The target is deoxyuridine 5'-triphosphate nucleotidohydrolase from Rhodopseudomonas palustris: MTVAISAAVQQLPHGQGLALPAYQSAHAAGLDLLAAVAPDAPLVLAPGTYALVPTGLTLALPPGYEAQVRPRSGLAARHGVTVLNAPGTIDADYRGEIGVLLINHGSQPFTVRRGERIAQMVVARVARVDLTVAASLETTERGSGGFGSTGR

The starting design is an 87-residue minibinder: GEEQLRREKEYVYRVLDAIAQAKSVKEVLAILDRALAGLGPGDKLARVFIEFLRNALPFYKDPEEAKESARSSRRNAEQFFQARLAR

Predicted structure:
């Protein structure tokens, strides 16, 4: 059973007139984020460059939740354009504008126009952990070896 | 490297501080245009954040709205610069 949570969203002046983020379908995991650049000043991403694209939105998530900014597969497949810091994390107490850090890994310039779907946002519950220091840890079938993970 | 990231962070924060004192949207625009002109080719993160602010500016009629947009961008800047400097 999926239970929707409530979250407040504010549209900043440059985001006014754009549709609010919406799910693409009844079972979609993410909400589309739209570019809030000026209609007469599209943002051009040269090959190998990145830019922080405004969405004109701020978000107030309830405690215990986060949002992640993830790439759109269509932009990645067709243009080599993705989210540089994917997944970009939005904490519940963050009140700054949601910005999408787009990078162009393609070989051609990519133009971001106002209203273009540039990323998706996934809202999820986040667990908190209290760590307790222990002198040793119980051995598992997977491995023992003194409990250093290698290869980060 | 790390010293370059610290210089870029300080530069961005000085720009945000200057915007906080601005009395008009025209003054905010001048601050941002001067800041962009002062960047070198290695100042990639600073350019990203200053251009982000500059791209939104044509929509603002009121300097207080422009200042609020700059304040809301500060956490983005802190996240990227601090994570890289804290290593």
């Amino acid at each position: 059973m999926t239970v929707a949570i409530s979250a407040a969203v504010q549209q900043l002046p440059h985001g006014q007139g754009l549709a609010l983020p919406a799910y693409q379908s009844a079972h979609a995991a993410g909400l589309d984020l739209l570019a809030a650049v000026a209609p007469d000043a599209p943002l051009v991403l040269a090959p190998g460059t990145y830019a922080l694209v405004p969405t004109g939105l701020t978000l107030a998530l309830p405690p215990g939740y986060e949002a992640q900014v993830r790439p759109r597969s269509g932009l990645a497949a067709r243009h080599g354009v993705t989210v540089l810091n994917a997944p970009g994390t939005i904490d519940a107490d963050y009140r700054g504008e949601i910005g999408v850090l787009l990078i162009n890994h393609g070989s051609q310039p990519f133009t971001v126009r106002r209203g273009e779907r540039i990323a998706q946002m996934v809202v999820a519950r986040v667990a908190r952990v209290d760590l307790t220091v222990a002198a040793s840890l119980e051995t598992t079938e997977r491995g023992s070896g003194g409990f250093g993970s290698t290869g980060r | 490297g790390e010293e370059q990231l610290r210089r870029e962070k300080e530069y961005v924060y000085r720009v945000l501080d200057a915007i906080a004192q601005a009395k008009s949207v025209k003054e905010v625009l001048a601050i941002l245009d001067r800041a962009l002109a002062g960047l070198g080719p290695g100042d990639k993160l600073a350019r990203v954040f200053i251009e982000f602010l500059r791209n939104a500016l044509p929509f603002y009629k009121d300097p207080e709205e422009a200042k609020e947009s700059a304040r809301s961008s500060r956490r983005n800047a802190e996240q990227f610069f601090q994570a890289r400097l804290a290593r």

The binder's third helix lies across target strand residues Y50, L52 and P54 and reaches P13 and H14. Its fourth helix meets the target loop from Y94 to E97. All structures and outcomes here are computed, not measured.

## Candidate 1

Binder N55, on the third helix, only grazes target L43. Will N55→R let the binder engage the target more strongly?

Prediction: Yes, far more strongly. Arginine rests against L43, its longer hydrocarbon stem probably covering the leucine. This becomes the current lead.

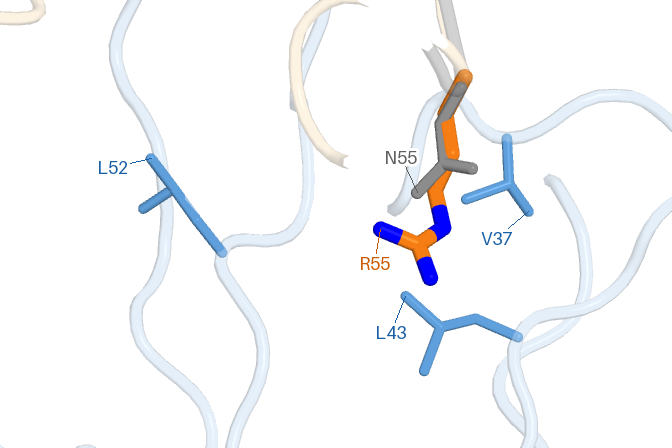
N55→R near target V37, L43 and L52, with the old side chain gray, the new orange and the target's residues blue. Dashes in these pictures mark polar contacts in a single prediction; the text follows the consensus of the predictions, so the two can differ.

## Candidate 2

Binder V48 touches target Y50, A51 and L52, while binder Q79 hydrogen-bonds to target T89 and Y94. What's the verdict on V48→L/Q79→L?

Prediction: Unfavourable, with much weaker binding. L48 trades target A51 and L52 for L101, and L79 cannot make glutamine's hydrogen bonds. Either mutation could be responsible.

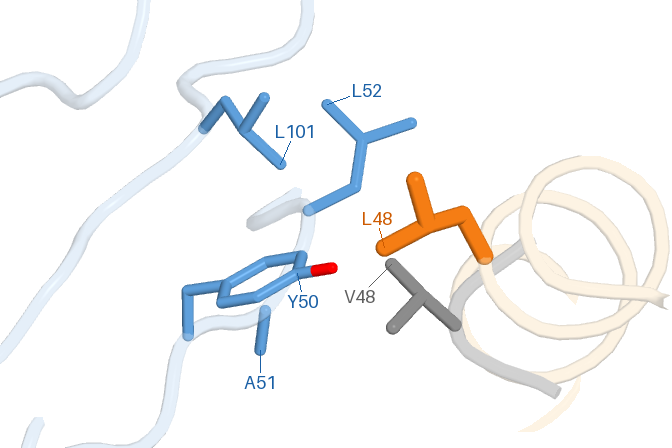
V48→L near target Y50, A51, L52 and L101.

## Candidate 3

Binder R75, on the fourth helix, skims target Y94, R95 and G96. Does R75→Q affect binding?

Prediction: It seems to: binding improves. Glutamine settles against this loop, hydrogen-bonding to the backbone of R95 and G96. Removing a positive charge near R95 may also help. The mutation is kept.

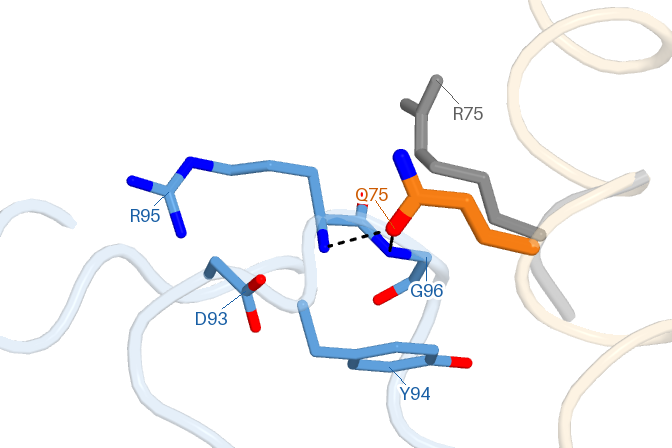
R75→Q beside target Y94, R95 and G96.

## Candidate 4

Binder R55 covers target L43, and binder F59 nestles among target P13, H14, V37, A38 and R114. Is R55→Y/F59→D worth making?

Prediction: Probably not; binding falls sharply. No reliable bound arrangement emerges, so contacts cannot explain it, though a charge in F59's largely nonpolar niche is plausibly costly.

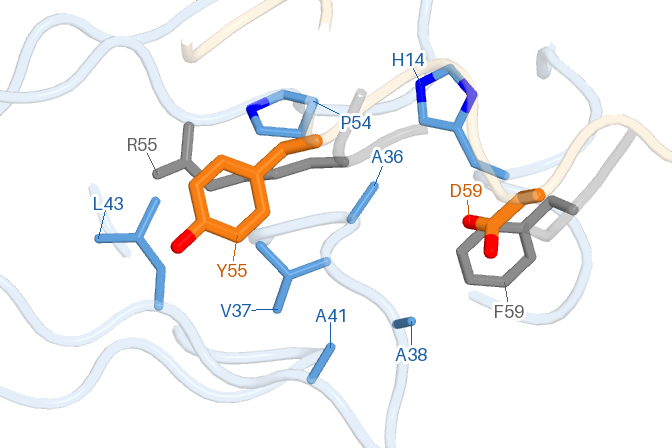
R55→Y/F59→D with target H14, V37, A38 and L43.

## Candidate 5

Binder F59 spans that niche from target P13 to R114. What does F59→V do to binding?

Prediction: It weakens binding greatly. Valine touches only target H14. Being nonpolar is apparently not enough without the ring's reach.

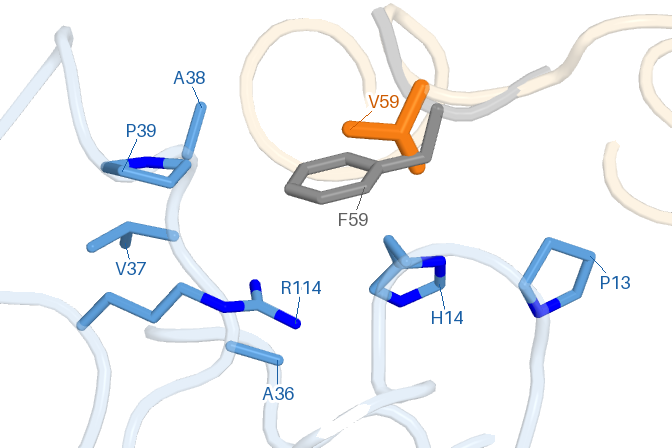
F59→V amid target P13, H14, V37, A38 and R114.

## Candidate 6

Binder F52 lies over target L52, V53, P54 and E97, a helical turn from R55's contact with target L43. Does F52→Y/R55→Q weaken binding?

Prediction: Yes, it does. Tyrosine hydrogen-bonds to E97 but leaves V53, and glutamine shifts from L43 to P54. Uncovering L43 may be the cost, but this pair cannot establish that.

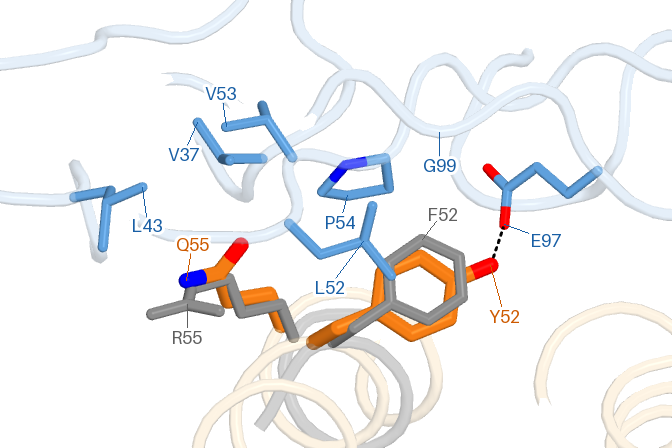
F52→Y/R55→Q near target L43, L52, P54 and E97.

## Candidate 7

The current lead still sets R55 against target L43. Will R55→N make the binder hold more strongly?

Prediction: No, far less strongly. Asparagine meets target P54 instead, and binder Y60 loses its packing against target H14. Reaching L43 again appears important.

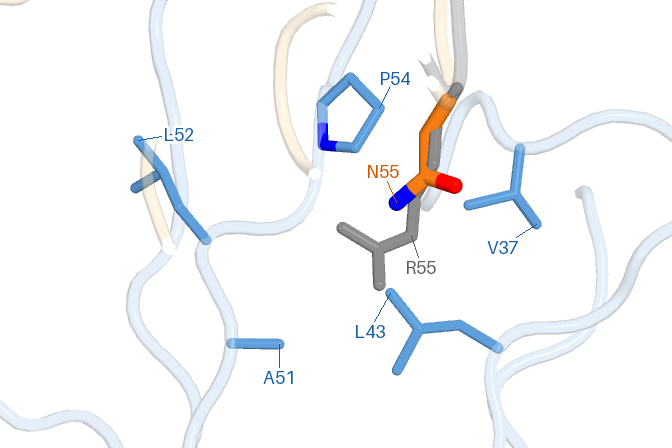
R55→N beside target L43 and P54.

## Candidate 8

Binder L45 brushes target Y50, while binder N76 leans on target G96 and E97 and hydrogen-bonds to Y94 and E97. What's the verdict on L45→D/N76→T?

Prediction: Favourable: binding improves. Binder D45 and R84 both gain hydrogen bonds to target Y50, and threonine preserves asparagine's bonds. The polar contacts around Y50 may explain the gain, though neither mutation is tested alone. Both carry forward.

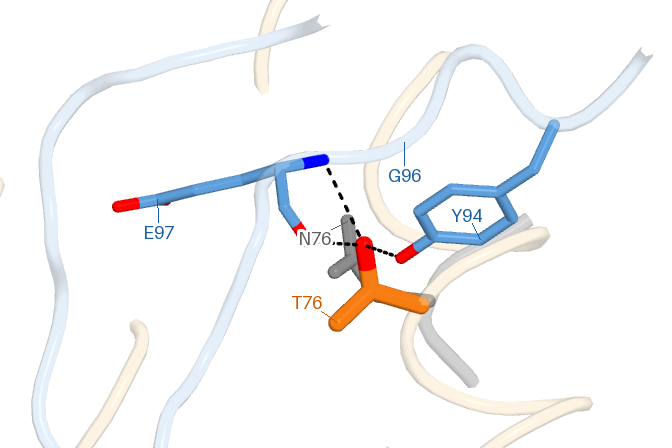
N76→T with target Y94, G96 and E97.

## Candidate 9

Binder T76 hydrogen-bonds to target Y94 and E97, and binder Q79 to the backbone of target T89. Does T76→Y/Q79→V affect binding?

Prediction: It seems to: binding weakens greatly. Tyrosine moves to target L52 and G99, valine to target P87, and binder Y60 loses target P13 and H14. The bulky ring may be displacing the binder, and valine cannot replace glutamine's bond.

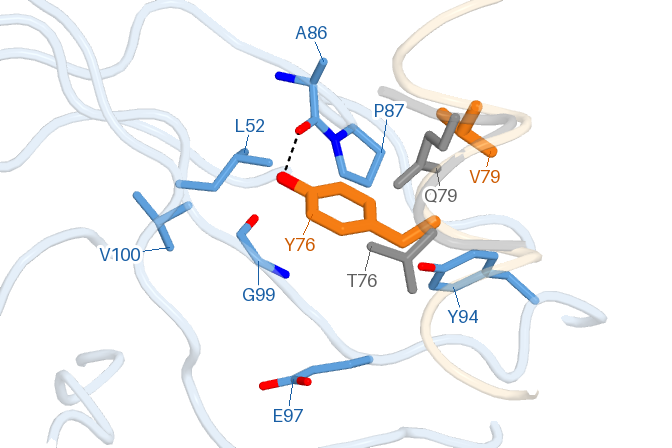
T76→Y/Q79→V among target L52, P87, Y94 and G99.

## Candidate 10

Binder Y60, in a loop, contacts target P13 and hydrogen-bonds to H14; binder Q79 meets target T89 and Y94. Is Y60→F/Q79→M worth it?

Prediction: Not for binding; little change is expected. Phenylalanine retains only P13, while methionine lies along target T89, I90 and Y94. New packing may offset the lost hydrogen bonds. The current lead stays.

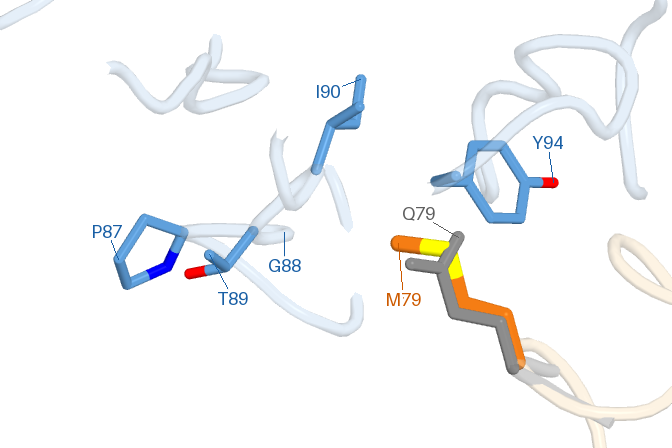
Q79→M near target T89, I90 and Y94.

## Candidate 11

Binder F52 still covers target L52, V53, P54 and E97. What does F52→Y alone do to binding?

Prediction: Nothing notable; binding holds steady. A hydrogen bond to E97 perhaps balances lost contact with V53. This points to R55→Q as the liability in candidate 6, although the lead has since changed. Phenylalanine stays.

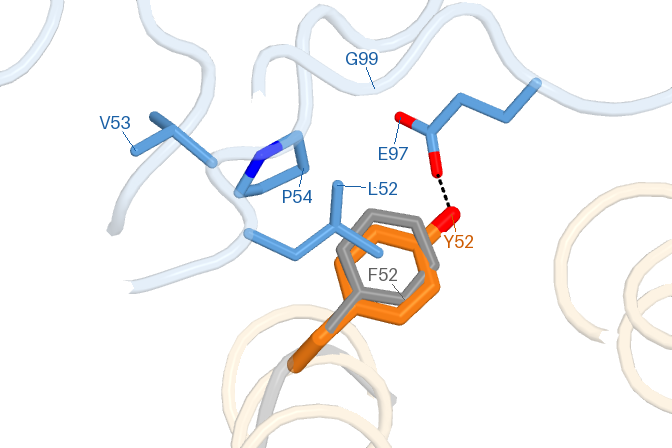
F52→Y over target L52, V53, P54 and E97.

## Candidate 12

Binder F59 fills its niche by target V37, and binder Q75 bonds to the target backbone at R95 and G96. Does F59→Y/Q75→I weaken binding?

Prediction: Yes, it does. Tyrosine loses target V37 and R114, while isoleucine touches the loop without hydrogen bonds. An ill-fitting hydroxyl, the missing amide, or both could account for it.

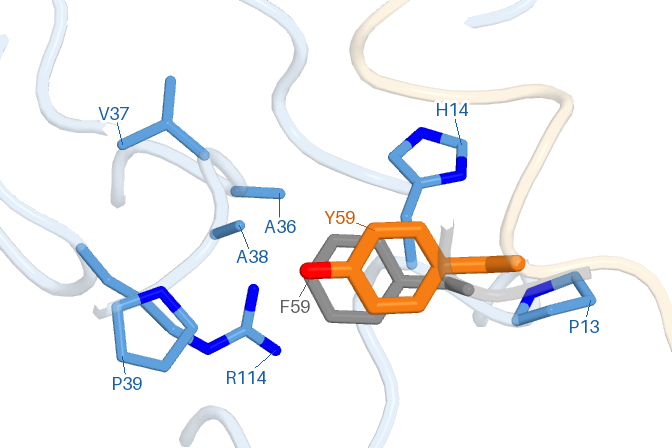
F59→Y amid target P13, H14, V37, A38 and R114.

## Candidate 13

Binder E65 makes only glancing contact with target P13. Will E65→I let the binder engage more strongly?

Prediction: No, less strongly. Isoleucine finds no lasting partner, and binder F59 slips from target V37. The contacts offer no clear explanation, so the effect may be indirect.

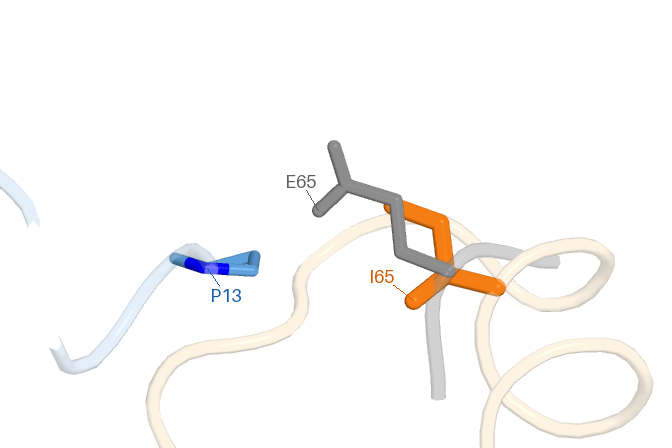
E65→I near target P13.

## Candidate 14

Binder S69 has no consistent target contact, while binder T76 hydrogen-bonds to target Y94 and E97. What's the verdict on S69→Y/T76→A?

Prediction: Favourable: binding improves. Tyrosine reaches target L12, H14 and E97, hydrogen-bonding to the last, while alanine gives up threonine's bonds. The ring's new contacts plausibly outweigh that loss, though the effects are not separated. Both join the current lead.

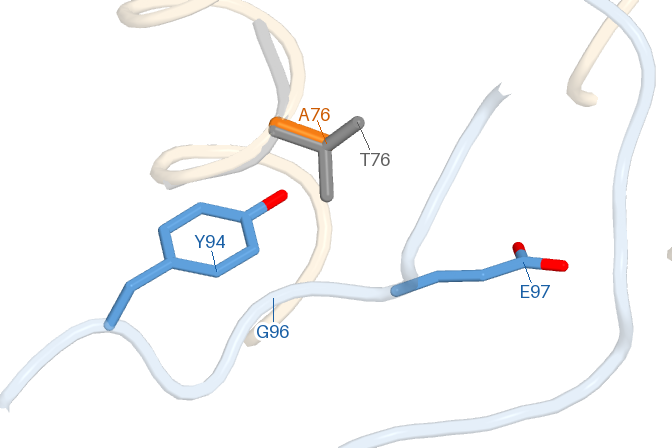
T76→A beside target Y94, G96 and E97.

## Candidate 15

Binder Y60 sits against target P13 and H14, hydrogen-bonding to the histidine. Does Y60→I affect binding?

Prediction: It doesn't appear to. Isoleucine merely brushes P13, suggesting that the tyrosine's contacts are dispensable here, perhaps because binder Y69 also covers H14. The mutation is not kept.

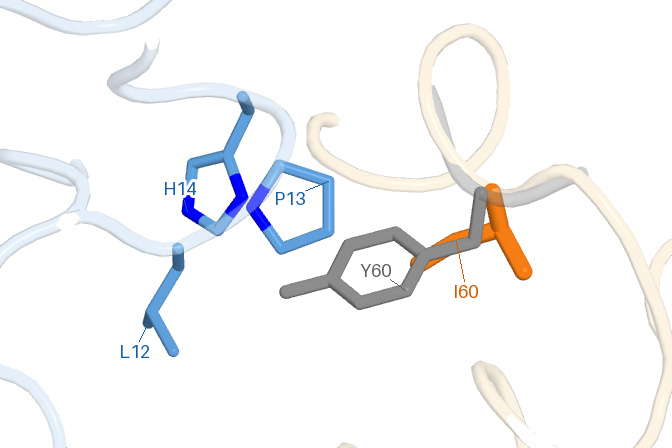
Y60→I with target L12, P13 and H14.

## Candidate 16

The ring of binder F52 rests on target L52, V53, P54 and E97. Is F52→M worthwhile?

Prediction: Not for binding; no change is expected. Methionine keeps target L52 and P54, which may be the nonpolar contacts that matter. The current lead stands.

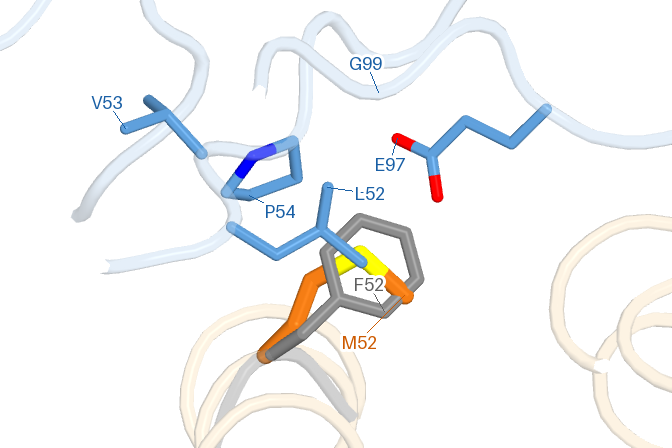
F52→M over target L52, V53, P54 and E97.

## Candidate 17

Binder Q75 touches target Y94 and bonds to the backbone of R95. What does Q75→E do to binding?

Prediction: Nothing notable. Glutamate makes the same contacts, suggesting that shape and hydrogen bonding count for more than a negative charge. Glutamine remains.

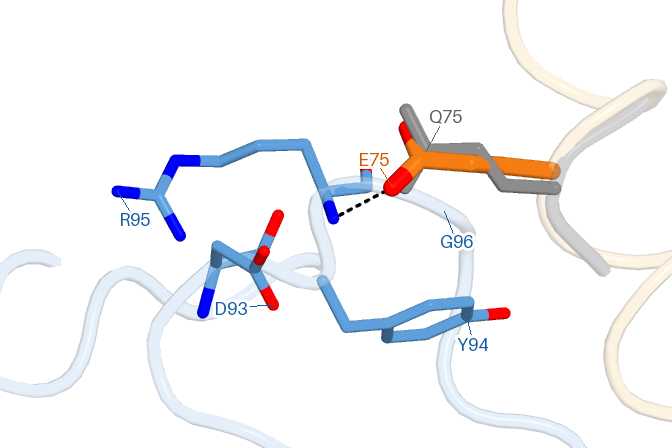
Q75→E beside target Y94, R95 and G96.

## Candidate 18

Binder A56 abuts target H14. Does A56→V weaken binding?

Prediction: No, binding looks unaffected. Valine adds target P54, but binder F59 loses target R114 and binder Y69 loses packing against target E97, possibly an even trade. Alanine stays.

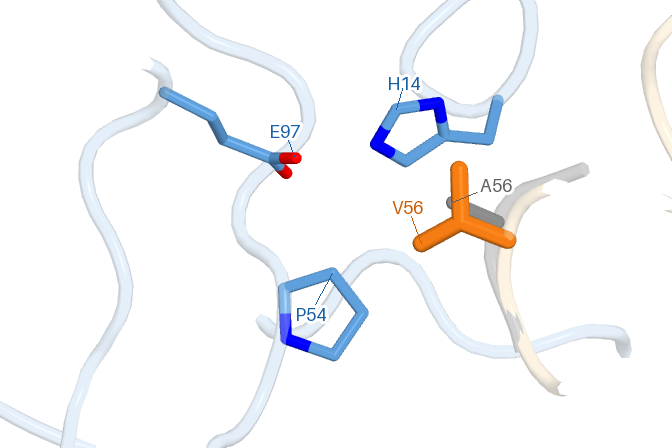
A56→V near target H14, P54 and E97.

## What the target wants

Candidate 14 is best overall, carrying L45→D/N55→R/S69→Y/R75→Q/N76→A, with far stronger predicted binding than the start: GEEQLRREKEYVYRVLDAIAQAKSVKEVLAILDRALAGLGPGDKDARVFIEFLRRALPFYKDPEEAKEYARSSRQAAEQFFQARLAR

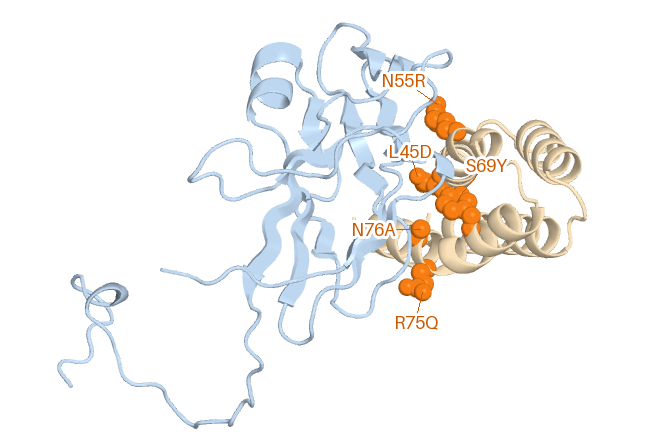
The final complex, with the target pale blue, the binder pale orange and side chains changed from the start as orange spheres.

On the binder's third helix, the predictions favor phenylalanine at 59 to fill the niche by target H14 and V37, arginine at 55 to reach target L43, and a sizeable, largely nonpolar residue at 52. On the fourth, they favor glutamine or glutamate at 75 to bond with the target's loop backbone. Binder D45, facing target Y50, and binder Y69, bridging target H14 and E97, each have support only within a pair. Positions 56 and 60 tolerate the substitutions tried.

The predictions argue against shrinking binder residues 55 or 59 and against isoleucine at 65. Less certainly, because these come paired, they disfavor leucine at 48, a bulky ring at 76, and branched nonpolar side chains at 75 or 79.